# Substitutions in an antibody Fv against a bacterial EVE domain-containing protein

The starting design was an antibody Fv seated on a loop-rich face of its target, a bacterial EVE domain-containing protein. All structures and binding effects here were computed, and would need experiments to confirm them.

Target sequence: MAYWLVKSEPDAWSWDQQVKAGAKGTEWTGVRNHTAKLNLMKMKKGDRAFFYHSNEGKNIVGIVEIAREHHPDPTAEAGTPWVVVDIKALEPVPKPVSLEDIKKEPKLKDMALIKLSRLSVQPVTADEWKIVCKMGGVKA

Starting design: VH: QITLKESGPTLVKPTQTLTLTCTFSGFSLTTSHFRASWIRQPPGKALEWLALITVNDRVTNNPSLKSRLTVTKDTSKNQVVLTMTNMDPVDTATYYCARLAGEGEYEYWGQGTLVTVSS VL: DIQMTQSPSSLSTSVGDRVTITCRASQGIGFNLAWYQQKPGKAPKLLIYEADYLASGVASRFSGSGSGTDFTFTISSLQPEDVATYFCQQYESYPWTFGQGTKLEIK

Folding the sequences together gives this model.
Amino acid sequence: MAYWLVKSEPDAWSWDQQVKAGAKGTEWTGVRNHTAKLNLMKMKKGDRAFFYHSNEGKNIVGIVEIAREHHPDPTAEAGTPWVVVDIKALEPVPKPVSLEDIKKEPKLKDMALIKLSRLSVQPVTADEWKIVCKMGGVKA
Amino acid sequence: QITLKESGPTLVKPTQTLTLTCTFSGFSLTTSHFRASWIRQPPGKALEWLALITVNDRVTNNPSLKSRLTVTKDTSKNQVVLTMTNMDPVDTATYYCARLAGEGEYEYWGQGTLVTVSS
Amino acid sequence: DIQMTQSPSSLSTSVGDRVTITCRASQGIGFNLAWYQQKPGKAPKLLIYEADYLASGVASRFSGSGSGTDFTFTISSLQPEDVATYFCQQYESYPWTFGQGTKLEIK
Repeated sequence: MAYWLVKSEPDAWSWDQQVKAGAKGTEWTGVRNHTAKLNLMKMKKGDRAFFYHSNEGKNIVGIVEIAREHHPDPTAEAGTPWVVVDIKALEPVPKPVSLEDIKKEPKLKDMALIKLSRLSVQPVTADEWKIVCKMGGVKA
Repeated sequence: QITLKESGPTLVKPTQTLTLTCTFSGFSLTTSHFRASWIRQPPGKALEWLALITVNDRVTNNPSLKSRLTVTKDTSKNQVVLTMTNMDPVDTATYYCARLAGEGEYEYWGQGTLVTVSS
Repeated sequence: DIQMTQSPSSLSTSVGDRVTITCRASQGIGFNLAWYQQKPGKAPKLLIYEADYLASGVASRFSGSGSGTDFTFTISSLQPEDVATYFCQQYESYPWTFGQGTKLEIK
């Protein structure tokens, strides 16, 4: 099982909207960064990701599961390299974990959320996952 | 294959209400993360952002025009509609619809429609 | 509102020359900047997003750089088909705003 983080502006697509989408989940459309695309292509069904509110929120608010492995992004022209995965909400993070809190934690100093601020789909190590889950009150 | 097309009147009298329709082809407006905008360009001038609508019908209007703008979505027709009240000659512009990708860049644009406001 | 100021307003240069256009934001916008090309009578075309990412299908002679308030768009070797108006757009803060444009011509 691999762990990831996906960023969304809550004004565009929020955690509450992801929860309301239900068990079928939704396609994670609109990724146009090649590194983020390669990360989507590495995801496997059953992998987990933190749902991060960017911009106004700047906090991890939920956990999603990868429900379907990569396939063409329906919002992109045919023949382009862009892909989506499908994700579904698993559980909220009871105590949302802010970017600020993550920056203060020495064991998270190399986390991609800190180091690669422009990347919207990121890997998270197993150790980082456990630490962030503990900070948020989630059983890892 | 993905196209956007603006339609509506090309001539409007002052004080009238303008209604423009953007018809999308090649994808569904029900796609998660969908966002689109209306953007206008007066002849020889800079583009002006008017409004943005999301998949869940949340609308953000340019504050300078907010009392005049209404944006709605009709998913059964795959259309986004702009209504702009109390038109004035200074509103003469080419009106574009555009769809976002990623963070806020406009990846797809309609060809635009020139709307002239005169008596 | 965040104002976007481009320089120069117009530019005339020769095929093969390096072209540099700048865009300055009145407030910090991080990397939330795009560059567009617009030919007469046509809709804008996205060239660069996130300040320096090249859009799909766009020629490699186009590039962008910068962050915060100061951004640069470069054409490494001007081609005849590059005659157009170029403008930037910020998408950090609503309302999203565009630069006034730079008209590029060939001598």

Binder residues are marked VH or VL, and numbering runs sequentially along each chain rather than following an antibody scheme.

VH supplied most of the interface. In CDR-H1, VH H33 lay against target W13 and W28, while VH R35 and VH R58 formed salt bridges with target E9 and D11, respectively. CDR-H3 reached target G30, R32, T75 and E77, and VL gathered around target R32, N33 and R118.

Each mutant was built from and compared with the template, meaning the best design so far. The starting design was the first template.

## VH N56Y+R58Y

As a result of VH N56Y+R58Y, predicted affinity decreased sharply, and the template was kept. In CDR-H2, VH N56 had rested against target Q17, on a helix, and VH R58 had paired with target D11. The mutant could not be placed on the target with confidence, so its contacts were unknown. Losing the salt bridge or adding bulky rings could have been responsible, but the substitutions were not tested separately.

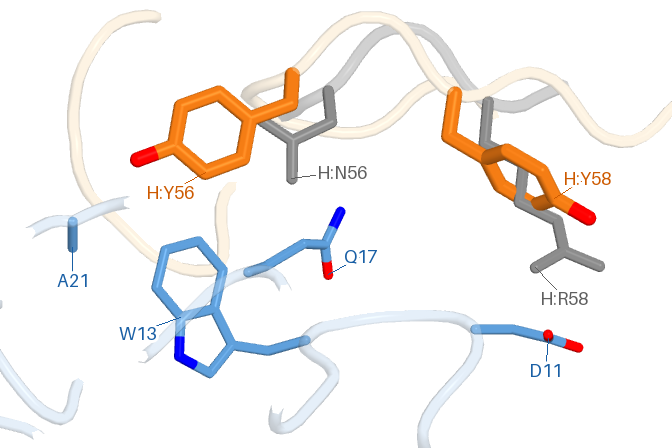
VH N56Y+R58Y near target D11, W13, Q17 and A21, with old side chains in gray, new ones in orange and target residues in blue. Here and below, any dashes link polar atoms that lie close in one sampled model; the description keeps to bonds found in a majority of the models.

## VL F31W

The binder bearing VL F31W was predicted to stick to the target about as well as the template. The CDR-L1 phenylalanine had lain against target R118, and tryptophan did the same. Aromatic faces suit the flat, charged end of arginine, but the larger ring apparently added nothing. VL F31 stayed.

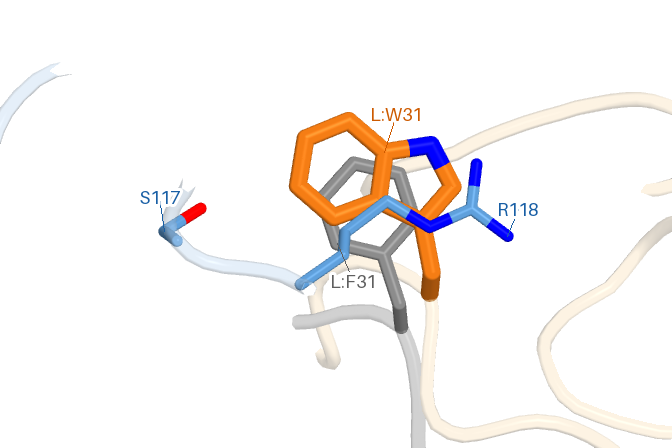
VL F31W beside target S117 and R118.

## VL D52N

With the template as the baseline, VL D52N kept computed affinity roughly level and was not adopted. This CDR-L2 position exchanged a salt bridge with target R118 for a hydrogen bond to the same residue. Asparagine resembles aspartate in shape but is neutral, which suggested that a polar partner was enough here.

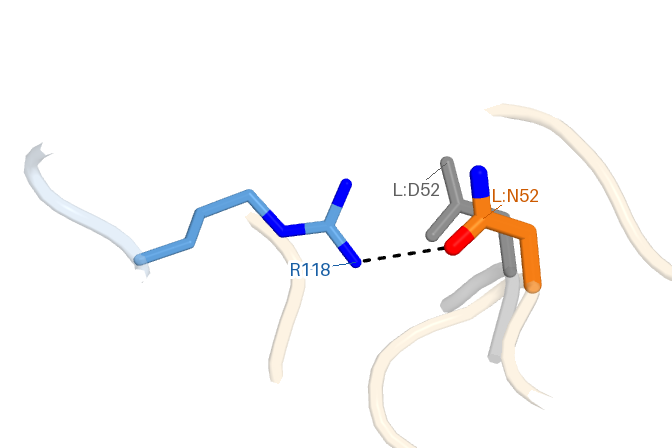
VL D52N beside target R118.

## VL Y53K

VL Y53K yielded a far looser binder in the predictions and was discarded. The CDR-L2 tyrosine had hydrogen-bonded to target N33 and leaned on both N33 and R118. No reliable bound structure emerged for the mutant. Lysine removed the ring and introduced a positive charge near a target arginine, and either change could plausibly have hurt.

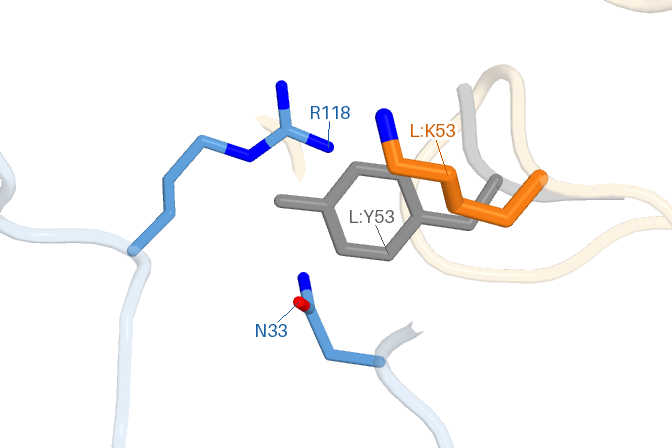
VL Y53K with target N33 and R118.

## VH R99S + VL S56K

The complex with the VH R99S + VL S56K mutant was modelled as much less tight than the template's, so neither substitution was kept. In CDR-H3, VH R99 had sat near the like-charged target R32, but it had also touched target T75 and hydrogen-bonded to its backbone. VL S56, in CDR-L2, had only grazed target P81 and W82.

The mutant's position on the target was too uncertain to interpret. Serine may have sacrificed more at target T75 than it gained by easing repulsion, or the long lysine may have fitted poorly.

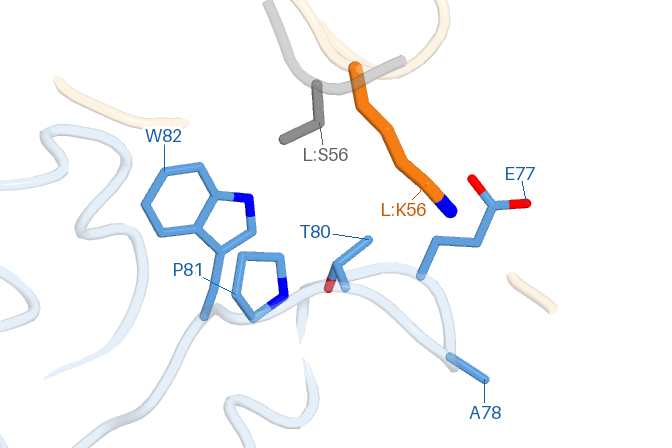
VL S56K near target E77, T80, P81 and W82.

## VH G102Q

As a result of VH G102Q, predicted affinity increased, and the mutant became the template. The CDR-H3 glycine had offered only a backbone-to-backbone hydrogen bond with target G30. Glutamine preserved it, settled against G30 and added a hydrogen bond to the backbone of target T29. An amide side chain suits a loop's exposed backbone, which probably helped.

Changes elsewhere may also have contributed. VH H33 gained a hydrogen bond to target S8, while VH E103 gained one to the backbone of target R32 and no longer sat near the like-charged target E9. VH T31 lost its contact with target T29.

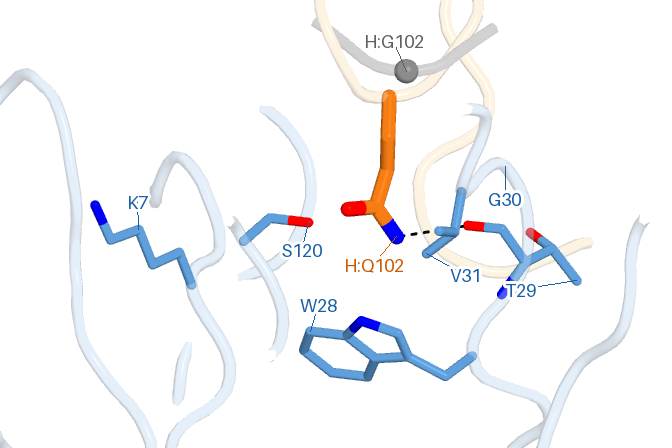
VH G102Q among target W28, T29, G30 and V31.

## VH A101I + VL F31I

The binder bearing VH A101I + VL F31I was expected to hold the target far more weakly than the template, and was dropped. VH A101, in CDR-H3, had nestled against target R32, and VL F31 against target R118. Modelling gave no trustworthy arrangement for the new complex. Branched isoleucine might have crowded the alanine's space or made a poor replacement for the aromatic ring, but the pair did not distinguish these possibilities.

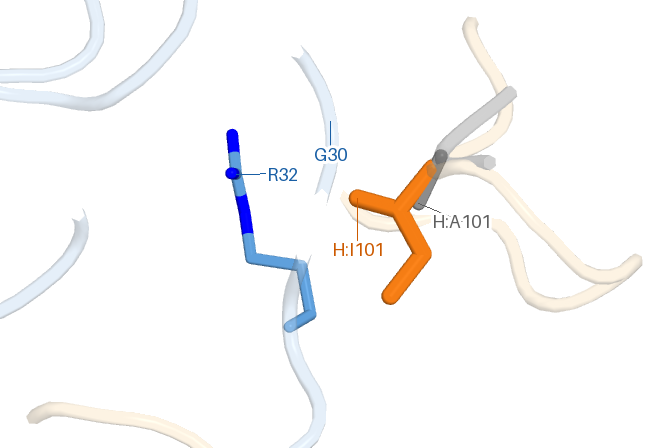
VH A101I beside target G30 and R32.

## VH H33Y+R58H

Relative to the template, VH H33Y+R58H lowered computed affinity and was not carried forward. VH H33 had hydrogen-bonded to target S8 and touched W13 and W28. Tyrosine instead lay against target S8, A12 and W13 and bonded to the backbone of E9, giving up W28.

Histidine at VH 58 touched target D11 but lacked the arginine's salt bridge. Elsewhere, VL Y53 regained contact with target N33. The lost charge pair and the lost W28 contact were both plausible causes of the decline.

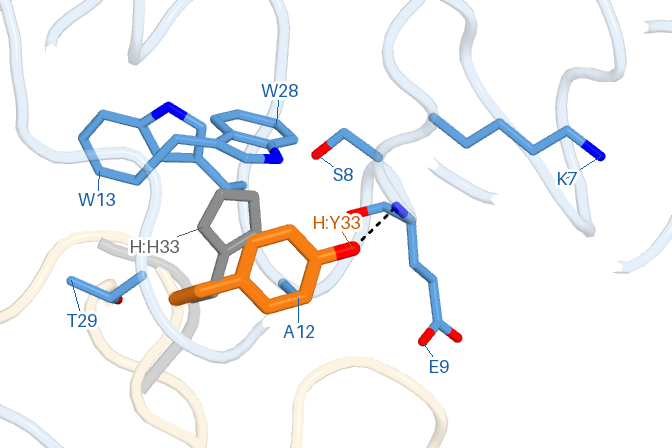
VH H33Y among target S8, E9, A12, W13 and W28.

## VH F27Y

VH F27Y, applied to the template, gave a looser predicted binder, so phenylalanine stayed. Either ring at this CDR-H1 position rested on target T75, and the added hydroxyl found no hydrogen-bond partner on the target. VH I2 stopped packing against target E77, and VH T31 traded contact with target T75 for T29. Accommodating the hydroxyl may therefore have disturbed its neighbours.

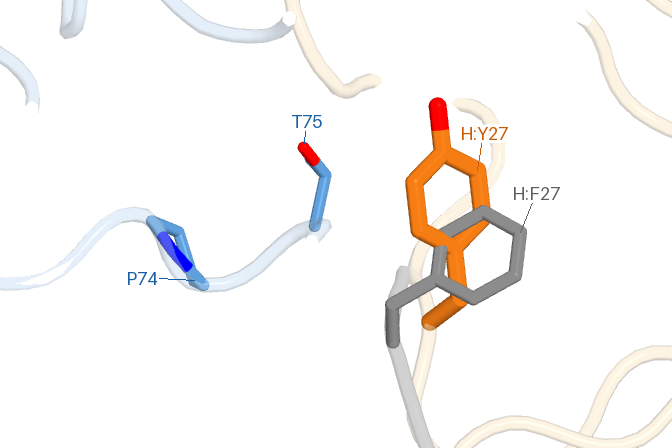
VH F27Y beside target P74 and T75.

## VH T31V

The VH T31V mutant was computed to bind more tightly than the template, and replaced it. This CDR-H1 position touched target T75 both before and after. Valine has nearly the shape of threonine, with a methyl in place of the hydroxyl, so it may have better suited the nonpolar part of T75. The contacts alone did not explain the gain, since the only change was the loss of the hydrogen bond from VH E103 to the backbone of target R32.

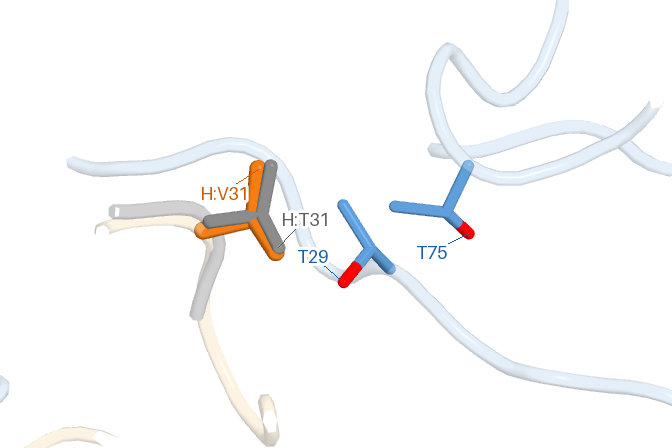
VH T31V with target T29 and T75.

## VH T54R + VL N32K

With VH T54R + VL N32K, predicted affinity increased, and both substitutions entered the template. In CDR-H2, VH T54 had touched target D11 and hydrogen-bonded to its backbone. Arginine kept those interactions and added a salt bridge to D11. In CDR-L1, VL N32 had made no lasting contact with the target, whereas lysine formed a salt bridge with target E9.

VH N56 lost its contact with target Q17. Long, positive side chains seemed to complement this acidic loop, although the gain could not be assigned to either one.

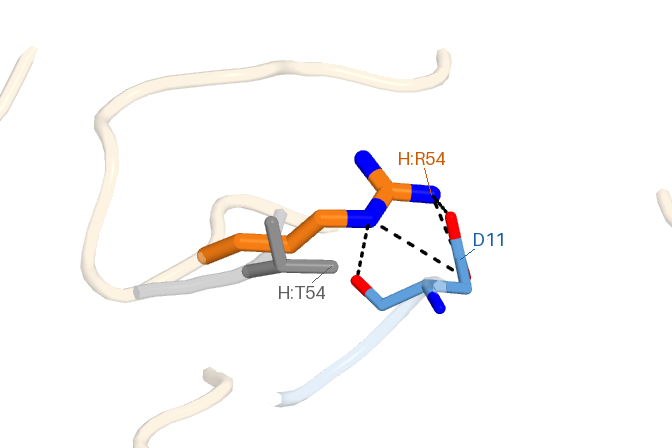
VH T54R beside target D11.

## VH H33F + VL F31Y

The binder bearing VH H33F + VL F31Y was predicted to grip the target about as well as the template, which was retained. Phenylalanine at VH 33 kept the contacts with target W13 and W28 and replaced the hydrogen bond to S8 with simple packing. Tyrosine at VL 31 met target R118 as the other aromatics had.

VH F27 lost contact with target T75, and VH S32 lost its hydrogen bond to the backbone of target T29. Keeping rings at both substituted positions apparently preserved most of what mattered.

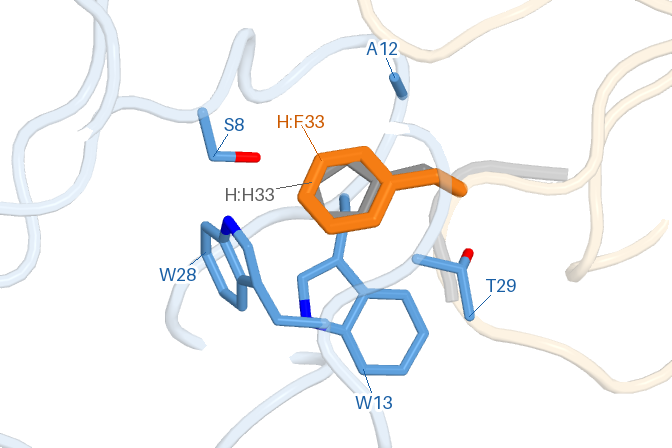
VH H33F among target S8, W13, W28 and T29.

## VH V31W

Against the template baseline, VH V31W lowered modelled affinity, and valine was kept. By this stage VH V31 touched target T29 as well as T75. Tryptophan retained those and extended to target E27 and P74, but VH I2 lost contact with T75 and VH S32 lost its hydrogen bond to the backbone of T29. The large ring probably gained its extra reach at the expense of the surrounding fit.

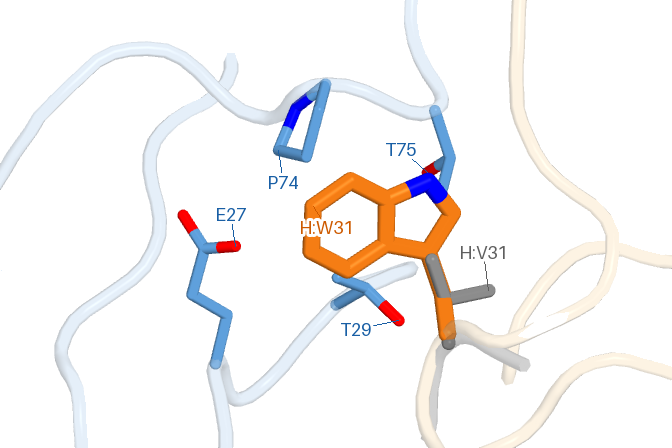
VH V31W among target E27, T29, P74 and T75.

## VH Y108V

VH Y108V yielded a binder predicted to be roughly equivalent to the template, and was not adopted. The CDR-H3 tyrosine had lain against target E77 and hydrogen-bonded to its backbone, while the shorter valine made no persistent contact. Those interactions apparently contributed little net binding energy.

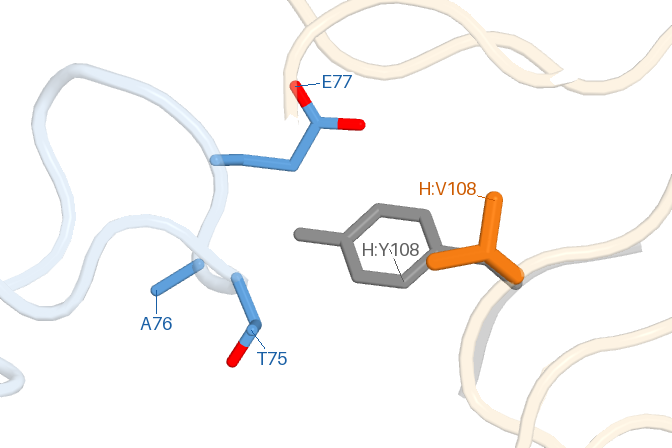
VH Y108V near target T75, A76 and E77.

## VH H33F

The complex with the single VH H33F mutant was computed to be about as tight as the template's, so histidine stayed. Phenylalanine again lay against target S8, W13 and W28, and again the hydrogen bonds from VH 33 to target S8 and from VH S32 to the backbone of target T29 disappeared. Packing thus seemed able to stand in for them. Histidine and phenylalanine both reached target W28, which tyrosine had not, although tyrosine was tested only alongside VH R58H.

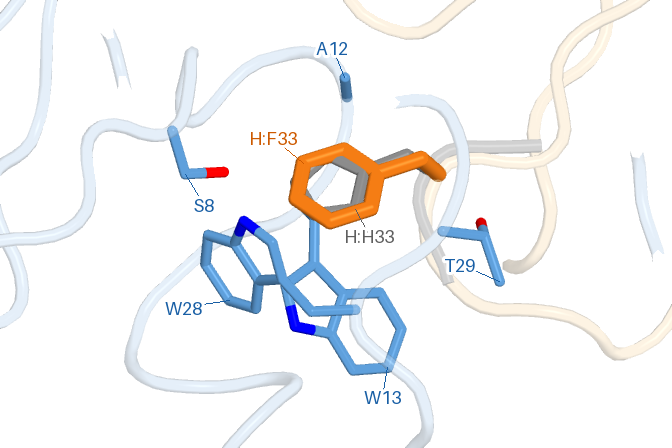
VH H33F with target S8, A12, W13 and W28.

## VH T31V+T54R+G102Q + VL N32K

The best design overall carried VH T31V+T54R+G102Q + VL N32K. It was predicted to bind far better than the starting design, and its interface was modelled with confidence.

Final design: VH: QITLKESGPTLVKPTQTLTLTCTFSGFSLTVSHFRASWIRQPPGKALEWLALIRVNDRVTNNPSLKSRLTVTKDTSKNQVVLTMTNMDPVDTATYYCARLAQEGEYEYWGQGTLVTVSS VL: DIQMTQSPSSLSTSVGDRVTITCRASQGIGFKLAWYQQKPGKAPKLLIYEADYLASGVASRFSGSGSGTDFTFTISSLQPEDVATYFCQQYESYPWTFGQGTKLEIK

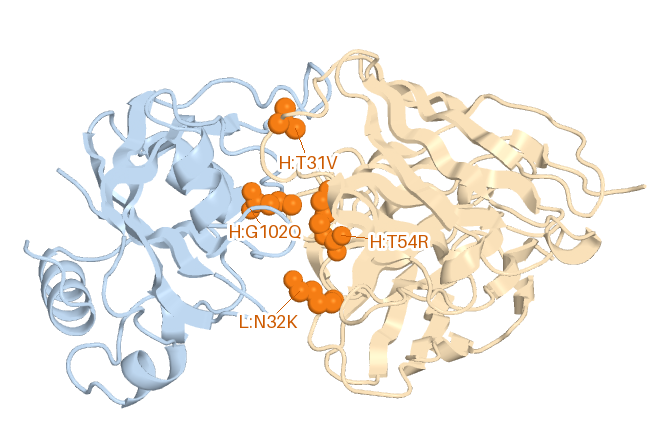
The whole final complex, with the target in pale blue, the binder in pale orange and side chains that differ from the start as orange spheres.

## What the target wanted from a binder

The predictions favored long, positive side chains around the target's acidic loop, with VH R35 and VL K32 facing E9, and VH R54 and VH R58 facing D11. They also favored glutamine at VH 102, where an amide could engage the backbone of target T29, and compact, nonpolar valine at VH 31, beside target T75.

Rings carried much of the remaining interface. Histidine or phenylalanine served at VH 33 against target W13 and W28. Around target R118, tyrosine was preferred to lysine at VL 53, and phenylalanine, tryptophan and tyrosine all appeared acceptable at VL 31. The charge of VL D52 and the ring of VH Y108 seemed dispensable.

The predictions disfavored tryptophan at VH 31, tyrosine at VH 27 and especially lysine at VL 53. They also cautioned against replacing VH R58 or VH R99 and against enlarging VH A101, though less certainly, because each of those changes came paired with another substitution.